The starting design was an antibody Fv seated against a leucine-rich repeat domain-containing protein from Bacteroides, with loops from both its heavy chain (HC) and light chain (LC) touching the target. Nothing here was measured: every structure and every effect on binding is a prediction.

Target sequence: METIVDKHGVEYDIKQKVLIKASPELREEYIIHQNTEIIHPFAFMDCKKIESIVLPDKLQYIGTGSFLGCSALKHIDIPDSVLQISSNTFSGCI

Starting Fv: VH: QVQLQESGPGLVAPSQSLSITCTVSGFSLSVYGVNWVRQPPGKGLEWLGMILSGDYTMYNSALKSRLSISKDNSKSQVFLKMNSLHTDDTARYYCARDYRNTLDYWGQGTTLTVSS VL: DIVLTQSPASLSASVGETVTITCRASGNLFKMLAWYQQKQGKSPQLLVYYADSLADGVPSRFSGSGSGTQYSLKINSLQPEDFGSYYCQHYYQMPFTFGGGTKLEIK

Backbone model:
């Protein structure tokens, strides 16, 4: 399985265009890689310090429980490219 | 080296409750989740539920009223409890490590027979 | 709940043949689909994830494909050790259900 971890500790599969998993230490604002089409299930689970996530224009799917426990998340704009949002995507958000 | 091992009672009477323990080694339950899967004799795989590294639990909707999954990170153990057993619950029960929602390591499984 | 329908339920093939097993989903999975091999008397093993990526150590004669609601597992140049059952599983939304399985018998 070929993955790349960026400078913020966020793991991507560039070939599949998937954001796989973010570090729980992620904080303030994070801008998702522009070519990302899929946010994996539970990807931002328990990222309790993140306040803002910028979703890319090519995003098609937001996985189940992706933002589970993101208790500091204030706002997230869903781009028109998103075809489907799975159940429990935002459980535990404020 | 990643290992999972299930242990359970083997034989249980109908209407009783089941408790199966999954003991893990070679990885931390604070980092990886664990799934439970069963397989009735001669039949296919049935996903029962999971516990995530953050202690969130998710269940098969058909069985949700009868299932409880919990864990003890310090003991490296995950627990499956099921009440109101039927003979149809006779199966081999597996625990498997959740890695990016795929099941990359499985235990050998433990057989439960529900018989009066 | 997403229902996965595998076909065929069973098949027999000779060593060296190419076989294809299909998995049809009741809704779009966005490639959140895995394939597992279970040899008789053994625990399942992961073969494919994200519909078309091979798990580590899986021989290149295995390949996955598909998108949307239609997925396939192909085994080129079938070997005696490929005997067993094959299951698809989705991880698109809860519950993460399995297909009914395909039993592959080697002639």
């Amino acid at each position: 399985m070929e993955t790349i971890v960026d400078k913020h500790g966020v793991e991507y599969d560039i070939k599949q265009k998937v954001l796989i998993k973010a570090s729980p230490e992620l904080r303030e604002e994070y801008i998702i890689h522009q070519n990302t089409e899929i946010i994996h299930p539970f990807a931002f689970m328990d990222c309790k310090k993140i306040e803002s996530i910028v979703l890319p224009d090519k995003l098609q799917y937001i996985g189940t429980g992706s933002f589970l426990g993101c208790s500091a998340l204030k706002h997230i704009d869903i781009p028109d490219s998103v075809l489907q949002i799975s159940s429990n995507t935002f459980s535990g958000c404020i | 080296q990643v290992q999972l091992q299930e242990s359970g009672p083997g034989l249980v009477a109908p209407s009783q409750s089941l408790s199966i323990t999954c003991t893990v080694s070679g990885f931390s339950l604070s980092v990886y989740g664990v799934n439970w899967v069963r397989q009735p004799p001669g039949k296919g795989l049935e996903w029962l539920g999971m516990i995530l590294s953050g202690d969130y639990t998710m269940y098969n909707s058909a069985l949700k009223s009868r299932l409880s999954i919990s864990k003890d990170n310090s003991k490296s153990q995950v627990f499956l409890k099921m009440n109101s057993l039927h003979t149809d619950d006779t199966a081999r029960y597996y625990c498997a490590r959740d890695y990016r929602n795929t099941l990359d390591y499985w235990g050998q499984g433990t057989t439960l027979t529900v018989s009066s | 709940d997403i229902v996965l329908t595998q076909s065929p339920a069973s098949l027999s093939a000779s060593v060296g043949e190419t076989v294809t097993i299909t998995c049809r989903a009741s809704g779009n999975l966005f490639k959140m689909l895995a394939w597992y091999q279970q040899k008789q008397g053994k625990s399942p093993q992961l073969l494919v994830y994200y519909a078309d990526s091979l798990a580590d150590g899986v021989p290149s004669r295995f390949s996955g494909s598909g998108s949307g609601t239609q997925y396939s597992l192909k085994i080129n140049s079938l070997q005696p050790e490929d005997f067993g059952s094959y299951y698809c599983q989705h991880y698109y939304q809860m519950p993460f259900t399995f297909g009914g399985g395909t039993k592959l018998e080697i002639k």

Numbering runs sequentially along each chain, not by an antibody scheme, and residues without an HC or LC label belong to the target. HC Arg100 formed a salt bridge with Glu11, while HC Leu52 and HC Tyr56 covered Met45. LC Tyr50 lay against Gln16, Val18 and His40, LC Phe30 and LC Tyr92 flanked Tyr61, and LC Phe96 met Phe42. Each variant was built on, and compared with, the best so far, called the working design.

HC p.Arg100Glu with LC p.Tyr50Trp was expected to reduce affinity sharply. The complex could not be modelled reliably. Glutamate in CDR-H3 would face Glu11 with a like charge, and tryptophan might crowd the CDR-L2 site, but their effects could not be separated.

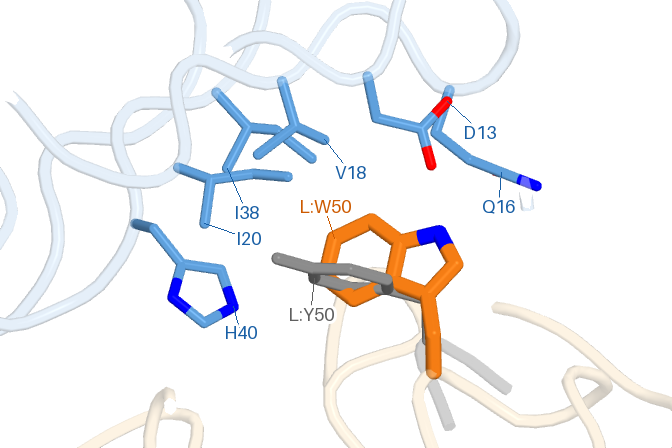
LC p.Tyr50Trp near Gln16, Val18 and His40, with the old side chain gray, the new one orange and target residues blue. Throughout, dashed lines are the polar contacts of just the one model drawn; the text follows the consensus of the predictions, so the two can differ.

LC p.Met94Leu, in CDR-L3, was expected to enhance affinity and became the working design. Methionine had rested on Phe42, whereas leucine only grazed Thr64 and Asn88. LC Tyr49 gained a hydrogen bond to the Met1 backbone, but the local contacts did not explain the improvement.

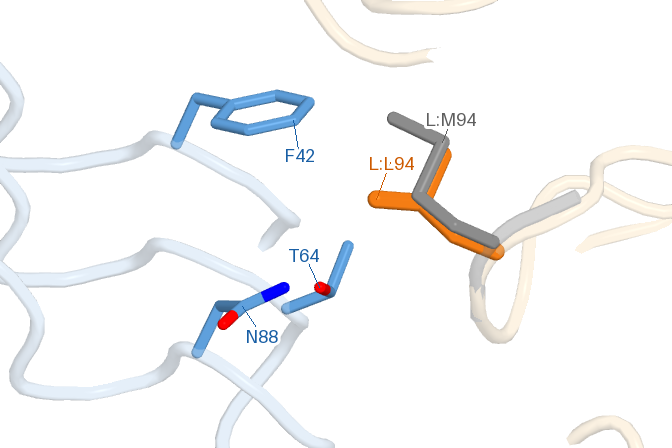
LC p.Met94Leu with Phe42, Thr64 and Asn88.

Pairing LC p.Phe30Tyr with LC p.Tyr92Ile left predicted affinity about the same, and the pair was not kept. The CDR-L1 ring stayed on Tyr61 and traded Leu83 for Ile38. Isoleucine retained the backbone hydrogen bond to Tyr61 but lost Gln84, which LC Gln93 picked up, perhaps in compensation.

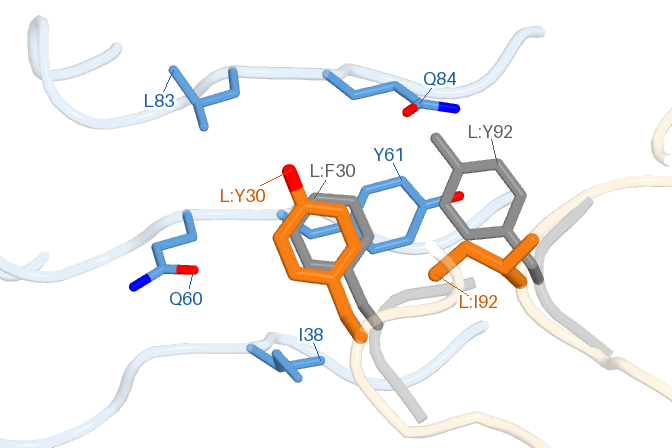
LC p.Phe30Tyr and LC p.Tyr92Ile around Ile38, Tyr61, Leu83 and Gln84.

The variant carrying HC p.Asn101Asp, LC p.Tyr49Lys and LC p.Tyr91Phe was expected to be a much weaker binder. HC Asn101 and LC Tyr91 had both engaged His40, but their replacements reached only Pro41. The framework lysine lost the tyrosine's hold on Met1. Any of these losses could have contributed.

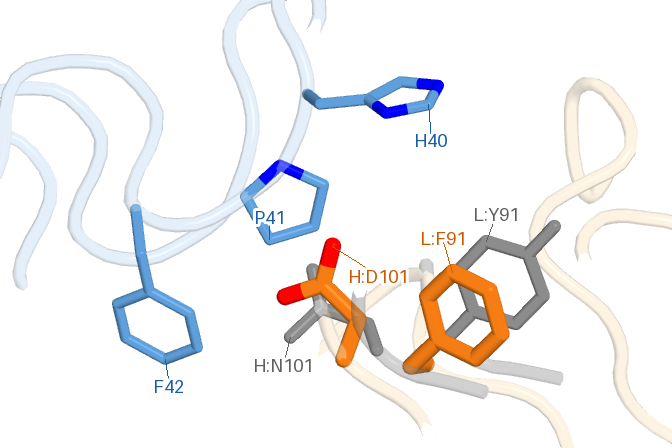
HC p.Asn101Asp and LC p.Tyr91Phe beside His40, Pro41 and Phe42.

In CDR-H2, HC p.Leu52Phe plus HC p.Gly54Ser was expected to reduce affinity. Phenylalanine covered Phe42 and Met45 as leucine had, and serine added a hydrogen bond to Asp46. However, HC Met50 lost Phe42 and HC Asn101 lay less closely against His40, suggesting that the extra bulk disturbed nearby residues.

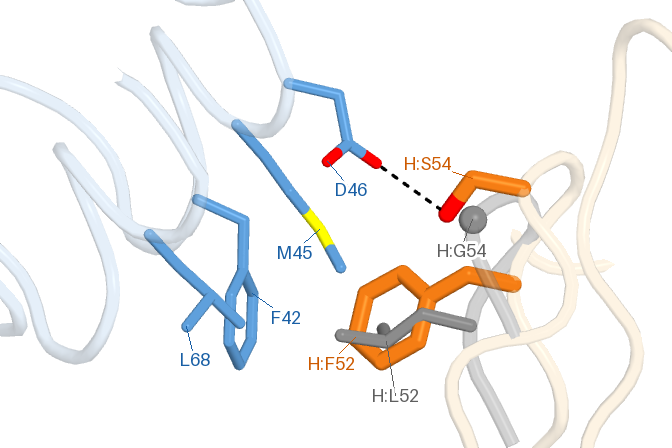
HC p.Leu52Phe and HC p.Gly54Ser facing Phe42, Met45 and Asp46.

Combining HC p.Tyr56Ile, LC p.Tyr91Val and LC p.Phe96Gln gave what was expected to be a far weaker binder. No dependable binding geometry emerged. The rings had covered Met45 and Leu68, His40, and Phe42, respectively, and the smaller replacements probably removed too much contact surface.

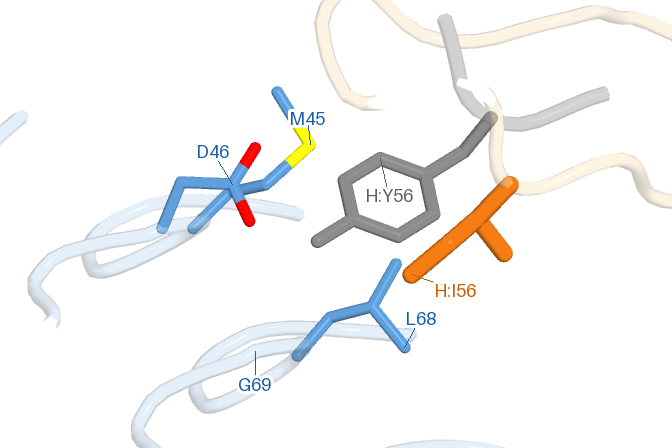
HC p.Tyr56Ile near Met45, Asp46 and Leu68.

LC p.Phe30Trp together with LC p.Tyr92Glu was expected to enhance affinity greatly, and both joined the working design. Tryptophan kept Tyr61 and Leu83, extended to Gln60 and hydrogen-bonded to Gln84. Glutamate preserved the tyrosine's links to Tyr61 and Gln84 while adding hydrogen bonds, notably to Ser86. A broad ring beside a hydrogen-bond acceptor seemed to suit this partly greasy, partly polar patch, although neither mutation was tried alone. HC Asn101 meanwhile lost His40.

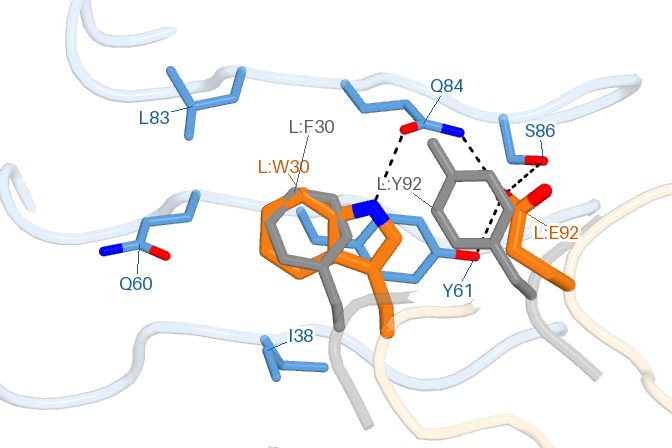
LC p.Phe30Trp and LC p.Tyr92Glu among Gln60, Tyr61, Leu83, Gln84 and Ser86.

A stronger binder was expected from HC p.Asn101Gly, HC p.Leu103Phe and LC p.Met32Leu, which were all carried forward. Glycine gave up most of the contact with Phe42, HC position 103 stayed off the target, and leucine matched methionine against His40, Pro41 and Tyr61. Elsewhere, HC Arg100 reached Lys21, LC Tyr91 met His40 and the LC Leu94 backbone bonded to Ser87, while HC Tyr56 let go of Met45 and Asp46. The Fv may have settled more favorably, but no single mutation could be credited.

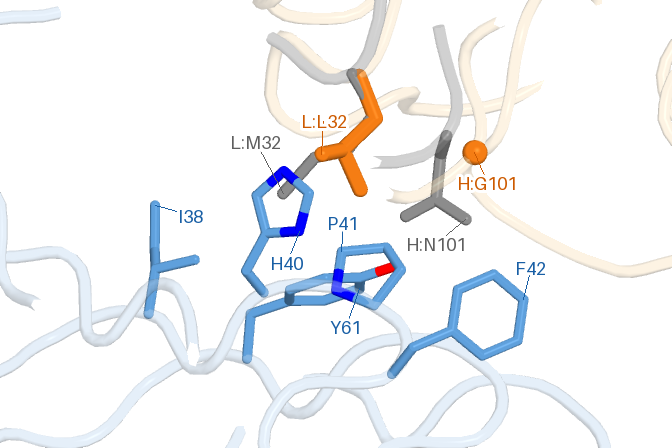
LC p.Met32Leu and HC p.Asn101Gly with His40, Pro41, Phe42 and Tyr61.

On its own, HC p.Gly101Tyr was expected to reduce affinity severely. The ring touched His40, Pro41 and Phe42, far more than glycine had, but the Fv shifted, separating HC Leu52 from Phe42 and LC Leu32 from His40. There was apparently too little room for it.

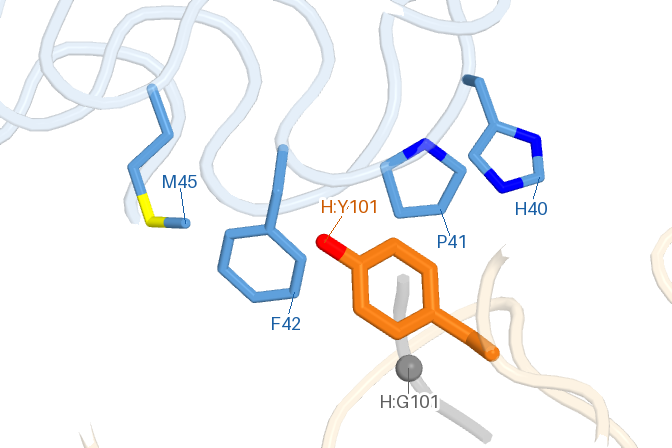
HC p.Gly101Tyr against His40, Pro41 and Phe42.

LC p.Tyr50Leu was expected to make a weaker binder. Tyrosine had spanned Met1, Gln16 and Val18, whereas leucine reached only Gln16, and LC Ser53 lost its bond to the Met1 backbone. Hydrophobicity alone seemed a poor substitute for the ring's reach.

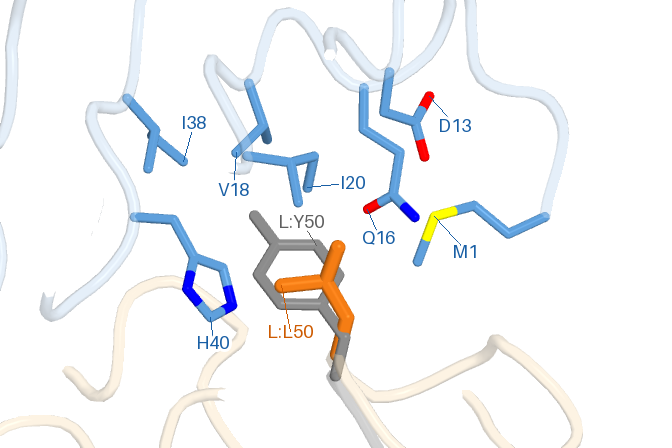
LC p.Tyr50Leu near Met1, Gln16 and Val18.

With LC p.Lys31Leu, affinity was expected to fall. The CDR-L1 lysine had donated a hydrogen bond to Gln16. Leucine has no side-chain donor and made no lasting contact, which likely accounted for the drop.

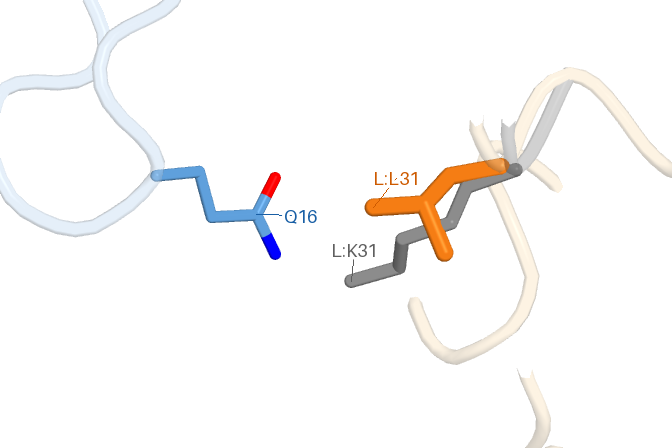
LC p.Lys31Leu beside Gln16.

HC p.Asp98Asn, LC p.Leu32Ile and LC p.Leu94Arg were together expected to reduce affinity. HC position 98 remained marginal to Phe42, and arginine hydrogen-bonded to Asn88 where leucine had leaned on it. Isoleucine, which branches closer to the backbone, lost His40, as did LC Tyr91. That may have outweighed the new bond.

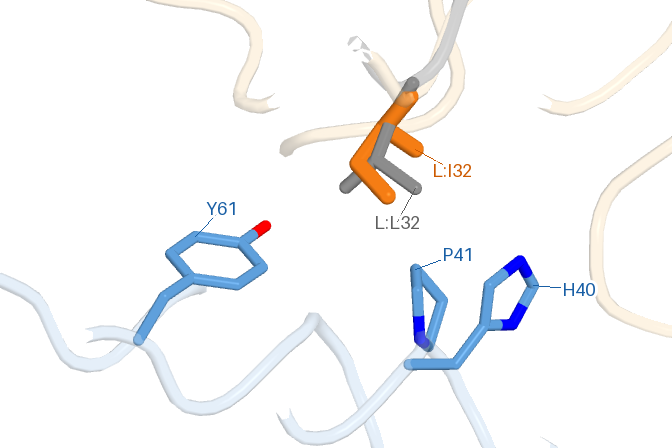
LC p.Leu32Ile with His40, Pro41 and Tyr61.

A much weaker binder was expected when LC p.Leu32Ser accompanied LC p.Tyr50Arg. Serine lost His40 and only brushed Pro41 and Tyr61, presumably being too small and polar for that spot. Arginine touched Met1 and His40 but abandoned Gln16 and Val18.

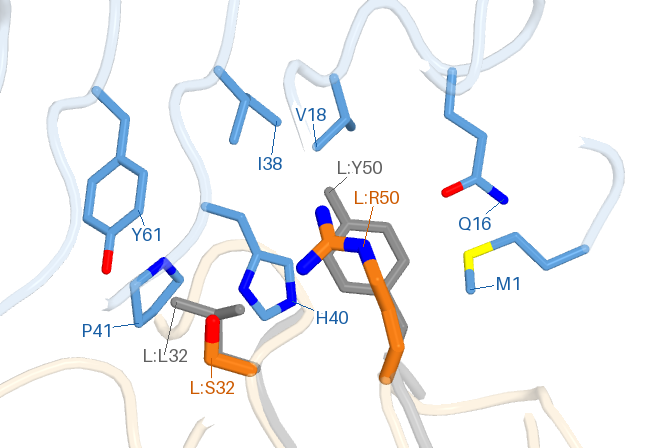
LC p.Leu32Ser and LC p.Tyr50Arg amid Met1, Val18, His40, Pro41 and Tyr61.

HC p.Tyr56Leu with LC p.Phe96Ile was expected to reduce affinity substantially. Leucine kept Leu68 but could not reproduce the tyrosine's hydrogen bond to Asn88, and isoleucine fell short of Phe42. As before, these positions were changed together, so either ring or both may have mattered.

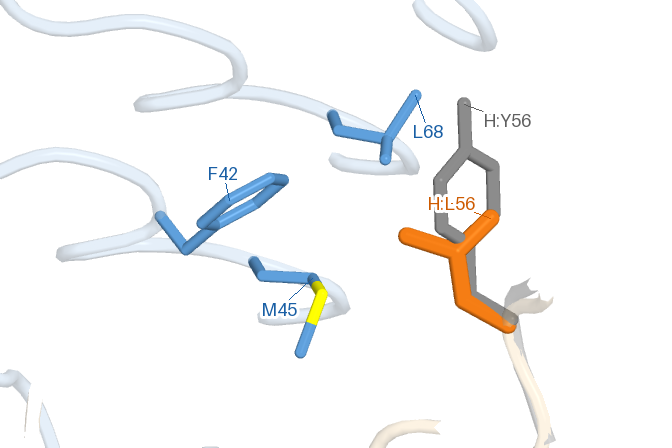
HC p.Tyr56Leu near Phe42, Met45 and Leu68, with the old binder laid onto the new pose.

For HC p.Ser53Val plus LC p.Tyr50Ile, a large loss of affinity was expected. Valine, like serine, hardly engaged the target near Asp46. Isoleucine touched His40 in place of Met1, Gln16 and Val18, the more visible loss, though valine may also have played a part.

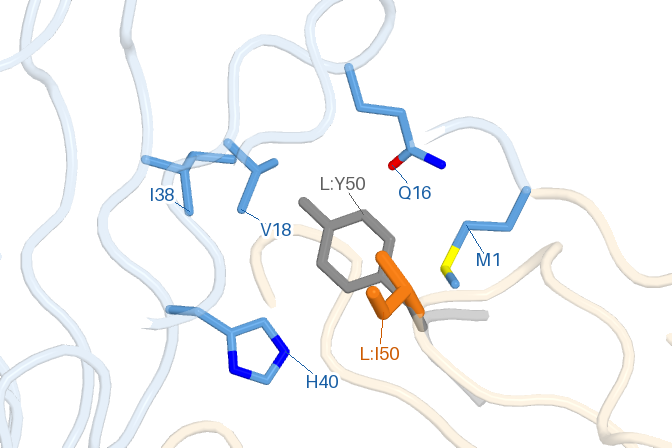
LC p.Tyr50Ile with Met1, Gln16, Val18 and His40.

The single mutation LC p.Tyr50Ala was expected to yield a weaker binder. Only a faint contact with Met1 remained, and the hydrogen bonds from LC Lys31 to Gln16 and LC Ser53 to Met1 disappeared. The ring may therefore have helped position its neighbors too.

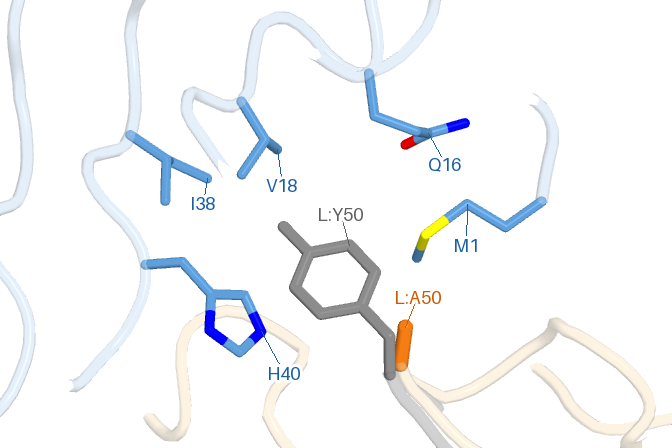
LC p.Tyr50Ala near Met1, Gln16 and Val18.

HC p.Ser53Thr combined with LC p.Leu32Lys was expected to reduce affinity drastically. The Fv could not be placed with any certainty. The serine had been peripheral, so a charge in leucine's spot against His40, Pro41 and Tyr61 was the likelier cause, although it was not isolated.

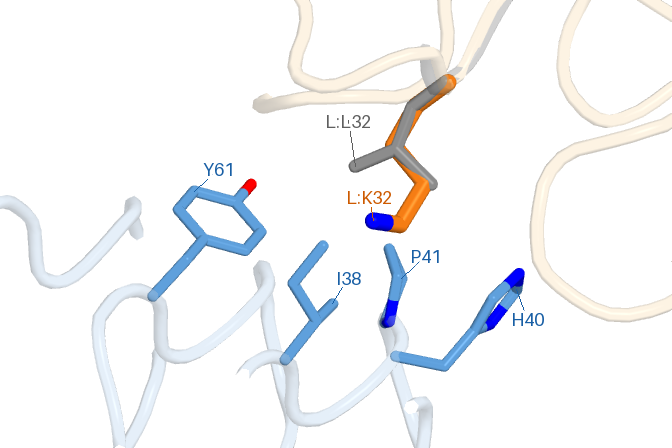
LC p.Leu32Lys by His40, Pro41 and Tyr61, with the variant laid onto the earlier design's pose.

The best design overall carried HC p.Asn101Gly, HC p.Leu103Phe, LC p.Phe30Trp, LC p.Met32Leu, LC p.Tyr92Glu and LC p.Met94Leu. It was expected to be a far stronger binder than the start, and its interface was modelled with confidence.

Final Fv: VH: QVQLQESGPGLVAPSQSLSITCTVSGFSLSVYGVNWVRQPPGKGLEWLGMILSGDYTMYNSALKSRLSISKDNSKSQVFLKMNSLHTDDTARYYCARDYRGTFDYWGQGTTLTVSS VL: DIVLTQSPASLSASVGETVTITCRASGNLWKLLAWYQQKQGKSPQLLVYYADSLADGVPSRFSGSGSGTQYSLKINSLQPEDFGSYYCQHYEQLPFTFGGGTKLEIK

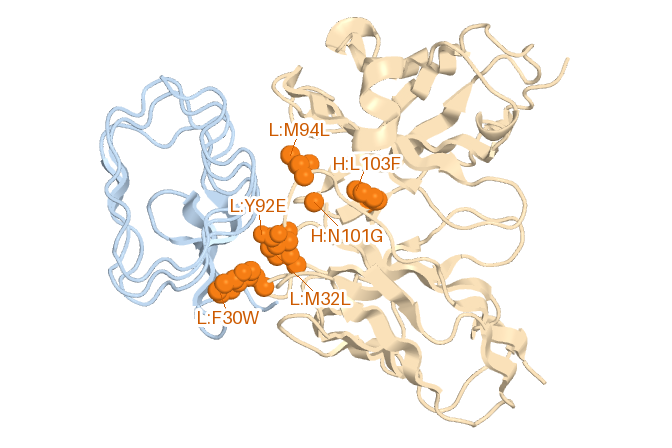
The final complex, with the target pale blue, the binder pale orange and side chains differing from the start shown as orange spheres.

For this target, the predictions favored a broad aromatic at LC 30 paired with glutamate at LC 92, engaging Tyr61 and the stretch from Leu83 to Ser86. They favored leucine at LC 32 against His40, Pro41 and Tyr61, tyrosine at LC 50 across Met1, Gln16 and Val18, and a hydrogen-bond donor at LC 31 for Gln16. Leucine was preferred to methionine at LC 94. On evidence from combined mutations only, they also supported keeping HC Arg100 opposite Glu11, HC Leu52 on Phe42 and Met45, and the rings of HC Tyr56, LC Tyr91 and LC Phe96. They argued against bulk at HC 101, polar or charged side chains at LC 32, and aliphatic replacements for the interface aromatics at LC 50, LC 96 and HC 56. A new contact tended not to pay off when it came at the cost of existing ones.